Swapping side chains on a minibinder for a DDE-type recombinase

The target is a DDE-type integrase/transposase/recombinase from Paenibacillaceae, possibly a single domain of the full protein. The site is formed mostly by beta strands, with some adjoining loops, and offers a mix of aliphatic, aromatic and charged side chains.

Target sequence: MTAHQAKVSDGRVTDNLLKRDFTAQEPNQKWVTDVTQYRIGEERIYLSAIKDLCTHEIIAYHISTRNDNALVLETFRKAFEMQKDVTGLIVHSDQGSQYTSHAYHDMLPTVGAQISMSRRAIA

Starting binder, a helical protein of 89 residues: MVKEEFLEKLEKLRKDFRKNPEEFRELWKEAKGKLSKEDLIEVLVAFIIAFKQSGISADEAIELFKEFFSEAGDDPDDAVEFLKFLLED

Co-folded model of the target and the binder:
């Protein structure tokens, strides 16, 4: 490995459980999640959000000045506070470092949720 | 008025959005005059979610909120993608 690959994530990556089926017949069957950013002057604001693929509603979101694991973990803490029975839920994301973290992979199974990730493009 | 007061008012308006879309605009105008940029973006996200729950179409909501969102941020491409993420099915 060369020095320019030092930023490659070495966290946990899981299979794509959705394949190409981004539809759900009942709430709390499939969620998608992502992080986006905006620049305000010299600062950046990060938004983490979760969307239900049945209702198309935002289940939860969190805003922070830091793009770290806590941003994502707090978003899911809020989601699971509001949605108590999610056994069998599939949560789909990209392979962002927040979604490959051990803390994320420890949290979701505790509520009976499974982690799904899109494939990384192979160079 | 603090961020939490705006969020509480927004939740009350969500139930009556179809009757009073201008009330959302007036609340937004007040929020722009009183909140920090970070708090303003949070209130904007709450507005967008409330409008989506009211049954407005994604295209219609995106056009309505582009100006509000751009005023809170400085990258129009990020604003459009942010709005699409929140509003599209």
């Amino acid at each position: 490995m060369t020095a320019h690959q030092a930023k490659v994530s070495d966290g946990r990556v899981t299979d794509n459980l959705l394949k190409r089926d981004f539809t759900a017949q009942e709430p709390n069957q499939k969620w998608v999640t992502d992080v986006t950013q905006y620049r305000i002057g010299e600062e950046r604001i990060y938004l983490s959000a979760i969307k239900d693929l049945c209702t198309h509603e935002i289940i939860a979101y969190h805003i922070s000045t830091r793009n770290d694991n806590a941003l994502v973990l707090e978003t899911f803490r809020k989601a699971f506070e509001m949605q108590k029975d999610v056994t069998g839920l599939i949560v789909h994301s990209d392979q962002g470092s927040q979604y490959t973290s051990h803390a994320y992979h420890d949290m979701l199974p505790t509520v009976g949720a499974q982690i799904s990730m899109s494939r990384r493009a192979i160079a | 008025m603090v961020k939490e007061e705006f969020l509480e008012k927004l939740e009350k308006l969500r139930k009556d959005f179809r009757k009073n879309p201008e009330e959302f605009r007036e609340l937004w105008k007040e929020a722009k005059g009183k909140l920090s940029k970070e708090d303003l973006i949070e209130v904007l996200v709450a507005f967008i979610i409330a409008f989506k729950q009211s049954g407005i179409s994604a295209d219609e909501a995106i056009e309505l909120f582009k100006e509000f969102f751009s005023e809170a941020g400085d990258d129009p491409d990020d604003a459009v993608e942010f709005l699409k993420f929140l509003l599209e099915d």

All structures and changes in binding described here were predicted by computer, and none was measured in the lab. The binder faced the site mainly with helices 3 and 5. Each candidate was built from the best design so far and compared with it, and swap positions always refer to the binder.

The first candidate changed I to L at position 41 in helix 3, where the isoleucine lay against target I40 and I45. Computed binding went up, and the swap was kept. The leucine held on to target I45 but let go of I40, while binder F85, at the other end of the interface, gained contact with target V32 and K51. Moving the side chain's branch point outward may have let the whole binder seat better.

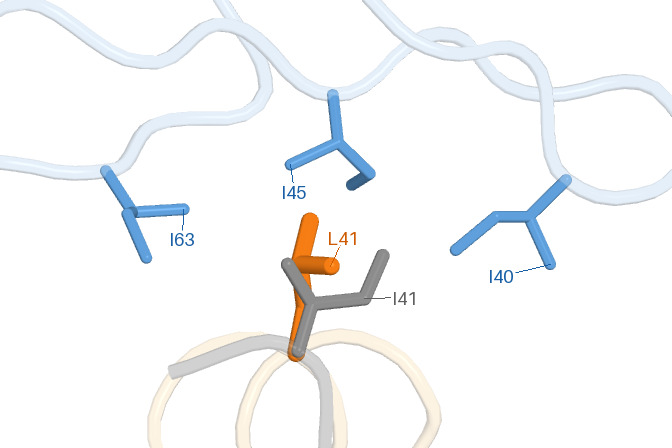
I to L at position 41 beside target I40, I45 and I63, with the old side chain gray, the new one orange and target residues blue. Dashes in these pictures mark polar contacts in a single prediction; the text counts only contacts that most of the models share.

The next candidate combined I to L at position 49, F to Y at position 85 and E to Q at position 88. Binder I49 touched target I58 and Y61. F85 spread across target V32, T33, D34, A49, I50 and K51, and both it and E88 hydrogen-bonded to K51 through their backbones. This combination underperformed in silico and was dropped. It gave no reliable model of the complex, so no single swap could be blamed.

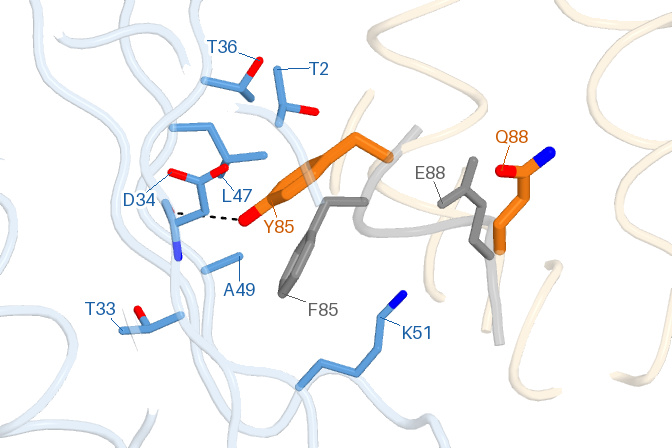
F to Y at position 85 and E to Q at position 88, with target residues including D34, A49 and K51.

D to Y at position 78 replaced an aspartate in helix 5 that only grazed target Y38. Computed binding fell sharply, and the binder's placement became uncertain. The aspartate stayed. Its charge may have mattered, since target R39 lay nearby.

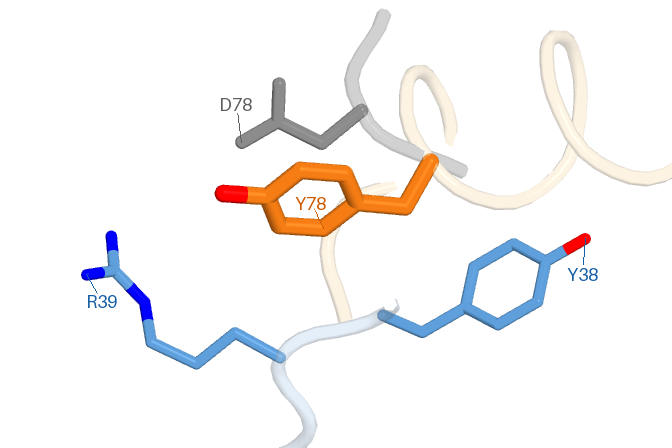
D to Y at position 78, with target Y38 and R39.

Another candidate changed D to N at position 89, the binder's C-terminal residue, which rested against target H56. It underperformed badly in silico and was discarded, with no dependable binding arrangement to inspect. Asparagine is nearly the same shape as aspartate, so the lost negative charge was a plausible cause.

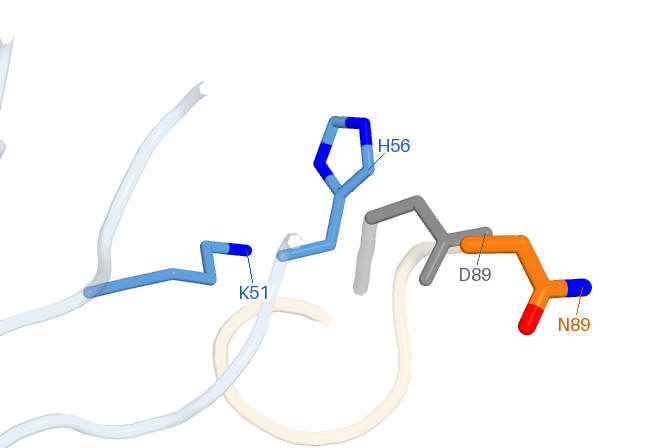
D to N at position 89, with target K51 and H56.

D to K at position 78 put a positive charge in place of the aspartate that brushed target Y38. Computed binding went far down, the model could not place the binder with confidence, and the swap was rejected. Tyrosine and lysine both removed the acid and added bulk, suggesting that this spot favored a short, negative side chain.

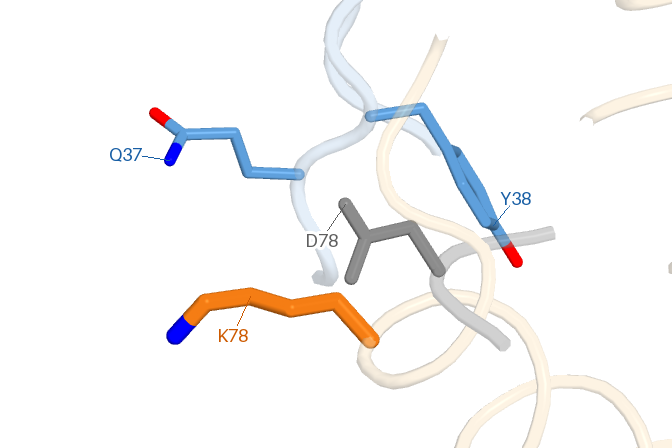
D to K at position 78, with target Q37 and Y38.

F to Q at position 69, A to M at position 79 and D to H at position 89 came together. Binder F69 and A79 both leaned on target Y38, and D89 on target H56. The candidate underperformed by a wide margin in silico and was set aside without a trustworthy structure. Disturbing the packing around the tyrosine could have contributed, as could losing the terminal aspartate again.

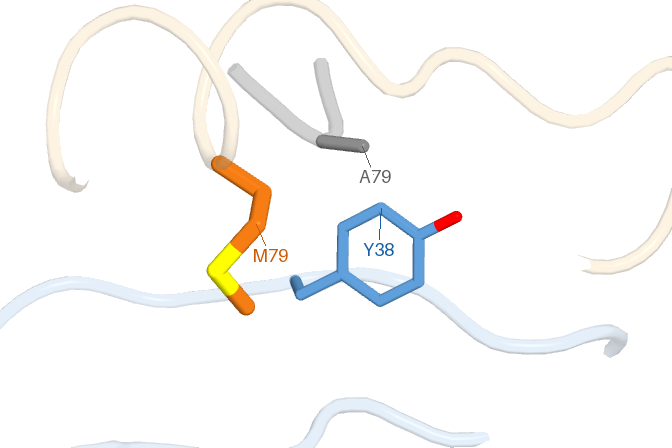
A to M at position 79 near target Y38, with the variant laid onto the earlier design's pose.

The following candidate carried K to W at position 52, D to E at position 74 and A to M at position 79. Binder K52 hydrogen-bonded to the backbone of target H56, despite sitting near the like charge of target K51. D74 hydrogen-bonded to target Y38, which A79 also touched. Computed binding dropped steeply, no clear docking emerged, and none of the swaps was kept. Methionine may have crowded the tyrosine, but it was never tested alone.

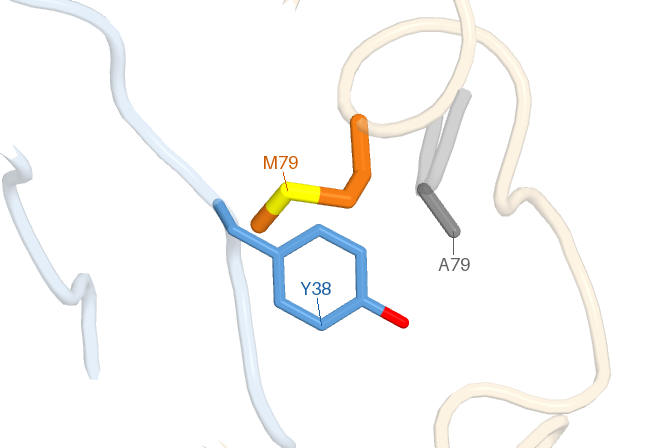
A to M at position 79 beside target Y38, shown with this variant superimposed on the earlier design's pose.

L to F at position 86 enlarged a helix 5 residue that nestled against target L47 and I58. The candidate greatly underperformed in silico and was not kept. Its placement was unreliable, though a rigid ring could well have been too bulky for that space.

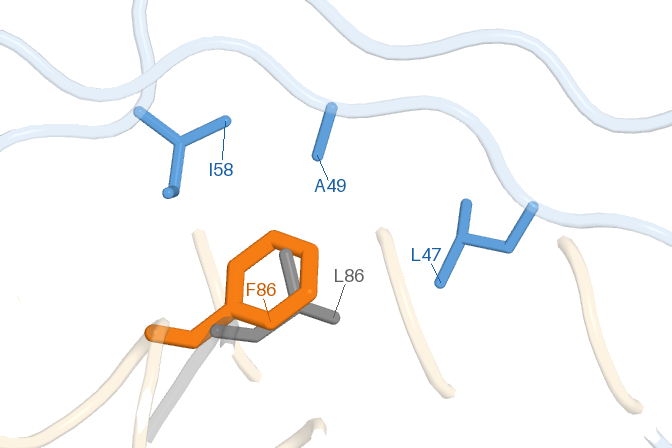
L to F at position 86, with target L47, A49 and I58.

E to K at position 42 reversed the charge of a helix 3 residue in light contact with target Y61 and I63. Down went computed binding, by a large amount, and the glutamate remained. No credible complex was predicted, and the faint original contacts did not explain so large a loss.

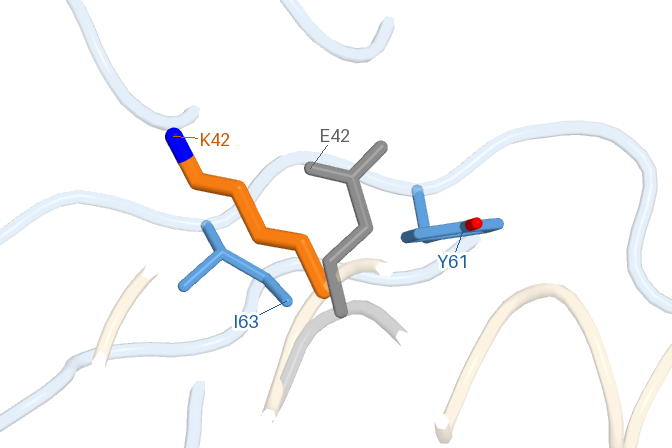
E to K at position 42, with target Y61 and I63.

Next came E to V at position 38, E to D at position 42 and F to M at position 68. Binder E38 skimmed target I63, S64 and T65, E42 skimmed target Y61 and I63, and F68 had no consistent target contact. This candidate outperformed the best design so far in silico, and all three swaps were carried forward. D42 hydrogen-bonded to target Y61 and sat against I63, V38 lightly met target I45, I63 and T65, and M68 stayed out of the interface. Binder K37 gained a hydrogen bond to the backbone of target I40, while F85 lost its packing against target K51. The shorter acid and the nonpolar valine probably suited this surface, although their effects could not be separated.

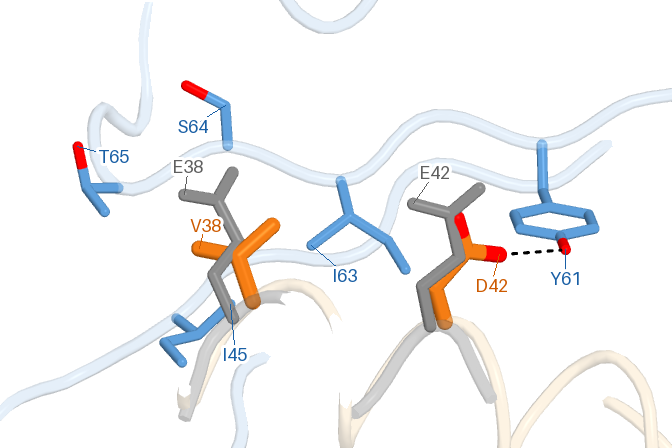
E to D at position 42 and E to V at position 38, with target I45, Y61, I63, S64 and T65.

On this new background, L to F at position 86 again replaced the leucine touching target L47 and I58. Computed binding went down, and the leucine was retained. The ring kept both neighbors and reached target A49, and binder F85 regained target K51, but binder A79 lost target Y38. The larger side chain may have shifted helix 5, gaining contact in one place at a cost in another.

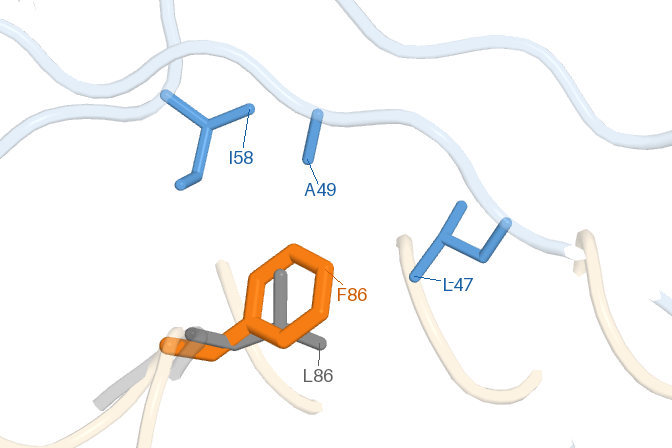
L to F at position 86 on the updated binder, with target L47, A49 and I58.

A to S at position 46 was paired with E to D at position 81. Binder A46 made glancing contact with target Y61, and E81 had no regular partner on the target. Computed binding rose, and both swaps were adopted. S46 hydrogen-bonded to target Y61, while D81 still made no lasting contact. The added hydroxyl was the likelier cause, though it was not tested separately.

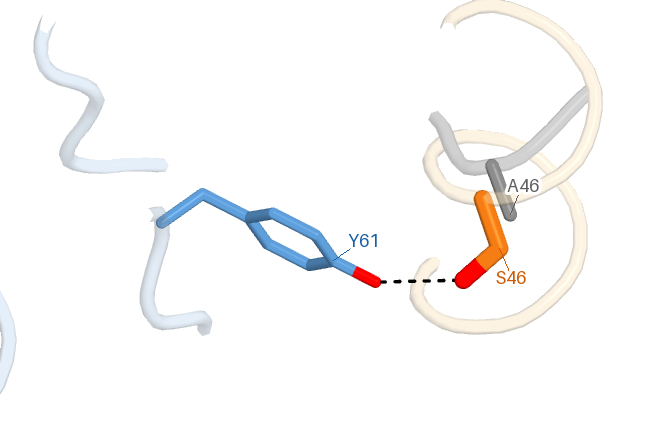
A to S at position 46, with target Y61.

A further candidate made F to D at position 85, E to D at position 88 and D to T at position 89. Binder F85 lay on target D34 and A49, the backbones of F85 and E88 bonded to target K51, and D89 touched target H56. In silico it underperformed severely and was abandoned. D85 kept only the backbone bond, and positions 88 and 89 disengaged. Binder L86 lost target L47, although binder D74 reached target I40 and F82 reached target A49. Putting an acid in place of a ring beside target D34 may have helped loosen this end.

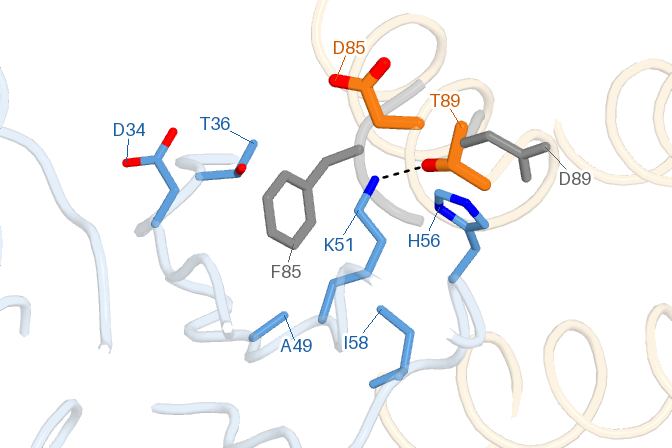
F to D at position 85 and D to T at position 89, with target residues including D34, A49, K51 and H56.

A to G at position 79 came with L to R at position 86. The alanine touched target Y38, and the leucine target L47 and I58. Computed binding plunged, leaving no convincing arrangement, and both swaps were dropped. Glycine tends to destabilize helices and arginine brings charge to a greasy patch, so either could have been responsible.

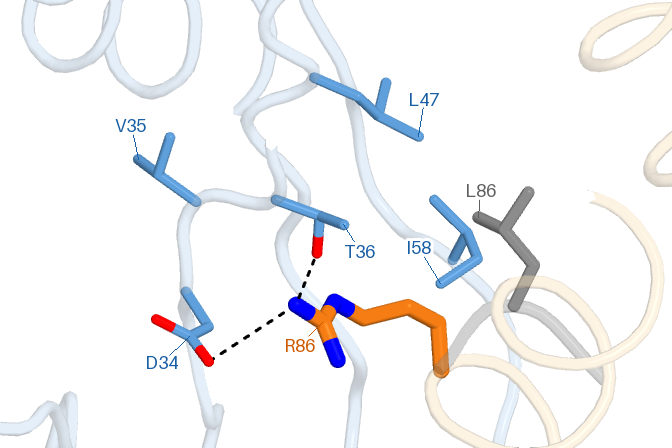
L to R at position 86, with target residues including D34, L47 and I58.

I to V at position 49 trimmed the helix 3 side chain that spanned target I58 and Y61. It underperformed in silico, so isoleucine stayed. Valine still touched target I58 but no longer Y61, apparently being one carbon too short to bridge them.

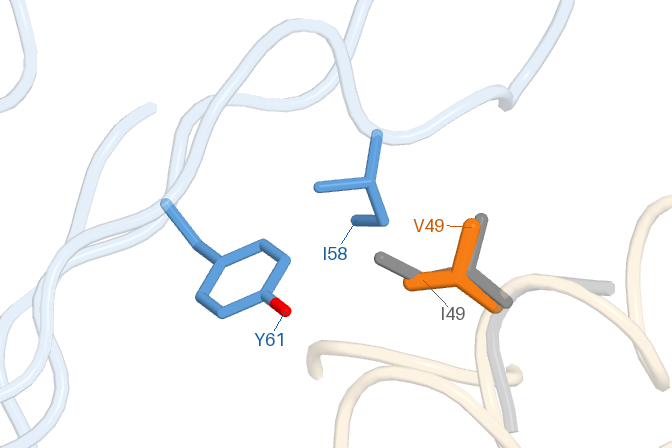
I to V at position 49, with target I58 and Y61.

F to Y at position 82 added a hydroxyl to the helix 5 ring resting on target L47. Computed binding declined, and the swap was not kept. The tyrosine contacted target Y38 instead of L47, perhaps because its polar tip fitted poorly against the leucine.

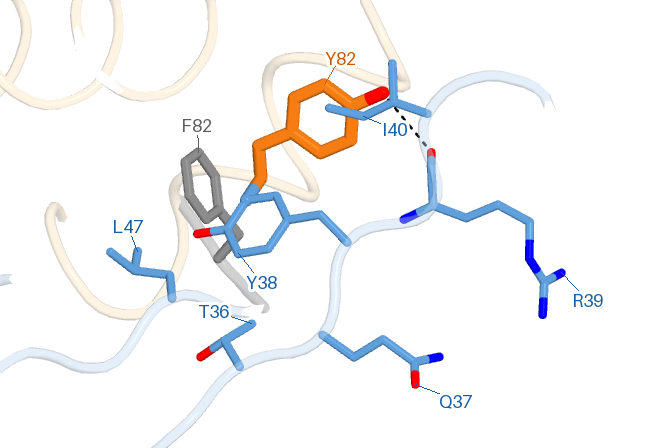
F to Y at position 82, with target residues including Y38, R39 and L47.

F to M at position 82 exchanged that same ring on target L47 for a flexible chain. This candidate outperformed the best design so far in silico and replaced it. Methionine kept the contact with target L47. No new partner accounted for the gain, but a pliable nonpolar side chain may have fitted more comfortably than either ring.

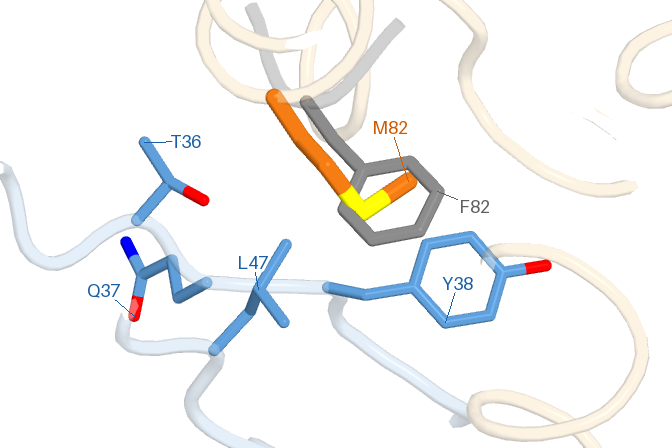
F to M at position 82, with target T36, Q37, Y38 and L47.

That candidate was the best overall, with a confidently modeled interface and computed binding far above that of the start. It carried V38, L41, D42, S46, M68, D81 and M82.

Final sequence: MVKEEFLEKLEKLRKDFRKNPEEFRELWKEAKGKLSKVDLLDVLVSFIIAFKQSGISADEAIELFKEMFSEAGDDPDDAVDMLKFLLED

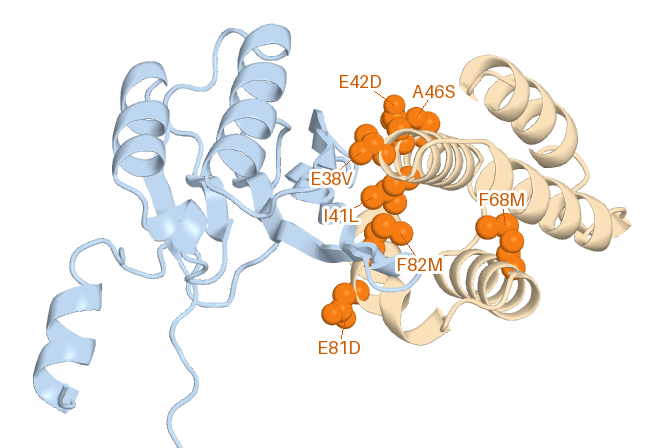
The whole final complex, with the target pale blue, the binder pale orange and side chains that differ from the start as orange spheres.

The predictions favored a nonpolar core with closely matched side chain sizes. On helix 3, binder L41 met target Y38, I45 and I63, V45 met target L47 and Y61, and I49 bridged target I58 and Y61. On helix 5, flexible M82 lay on target L47, L86 fitted against target L47 and I58, and the F85 ring covered the strand surface around target D34 and A49. Binder F69 and small A79 flanked target Y38.

Around that core, the models favored short polar partners: binder D42 and S46 hydrogen-bonding to target Y61, D74 to target Y38, D78 forming a salt bridge with target R39, and D89 beside target H56. Binder K37 also paired with target E43, and K52 bonded to the backbone of target H56. The changes to avoid, by these predictions, were replacing the aspartates at binder positions 78 and 89, lysine at 42, valine at 49, tyrosine at 82 and phenylalanine at 86.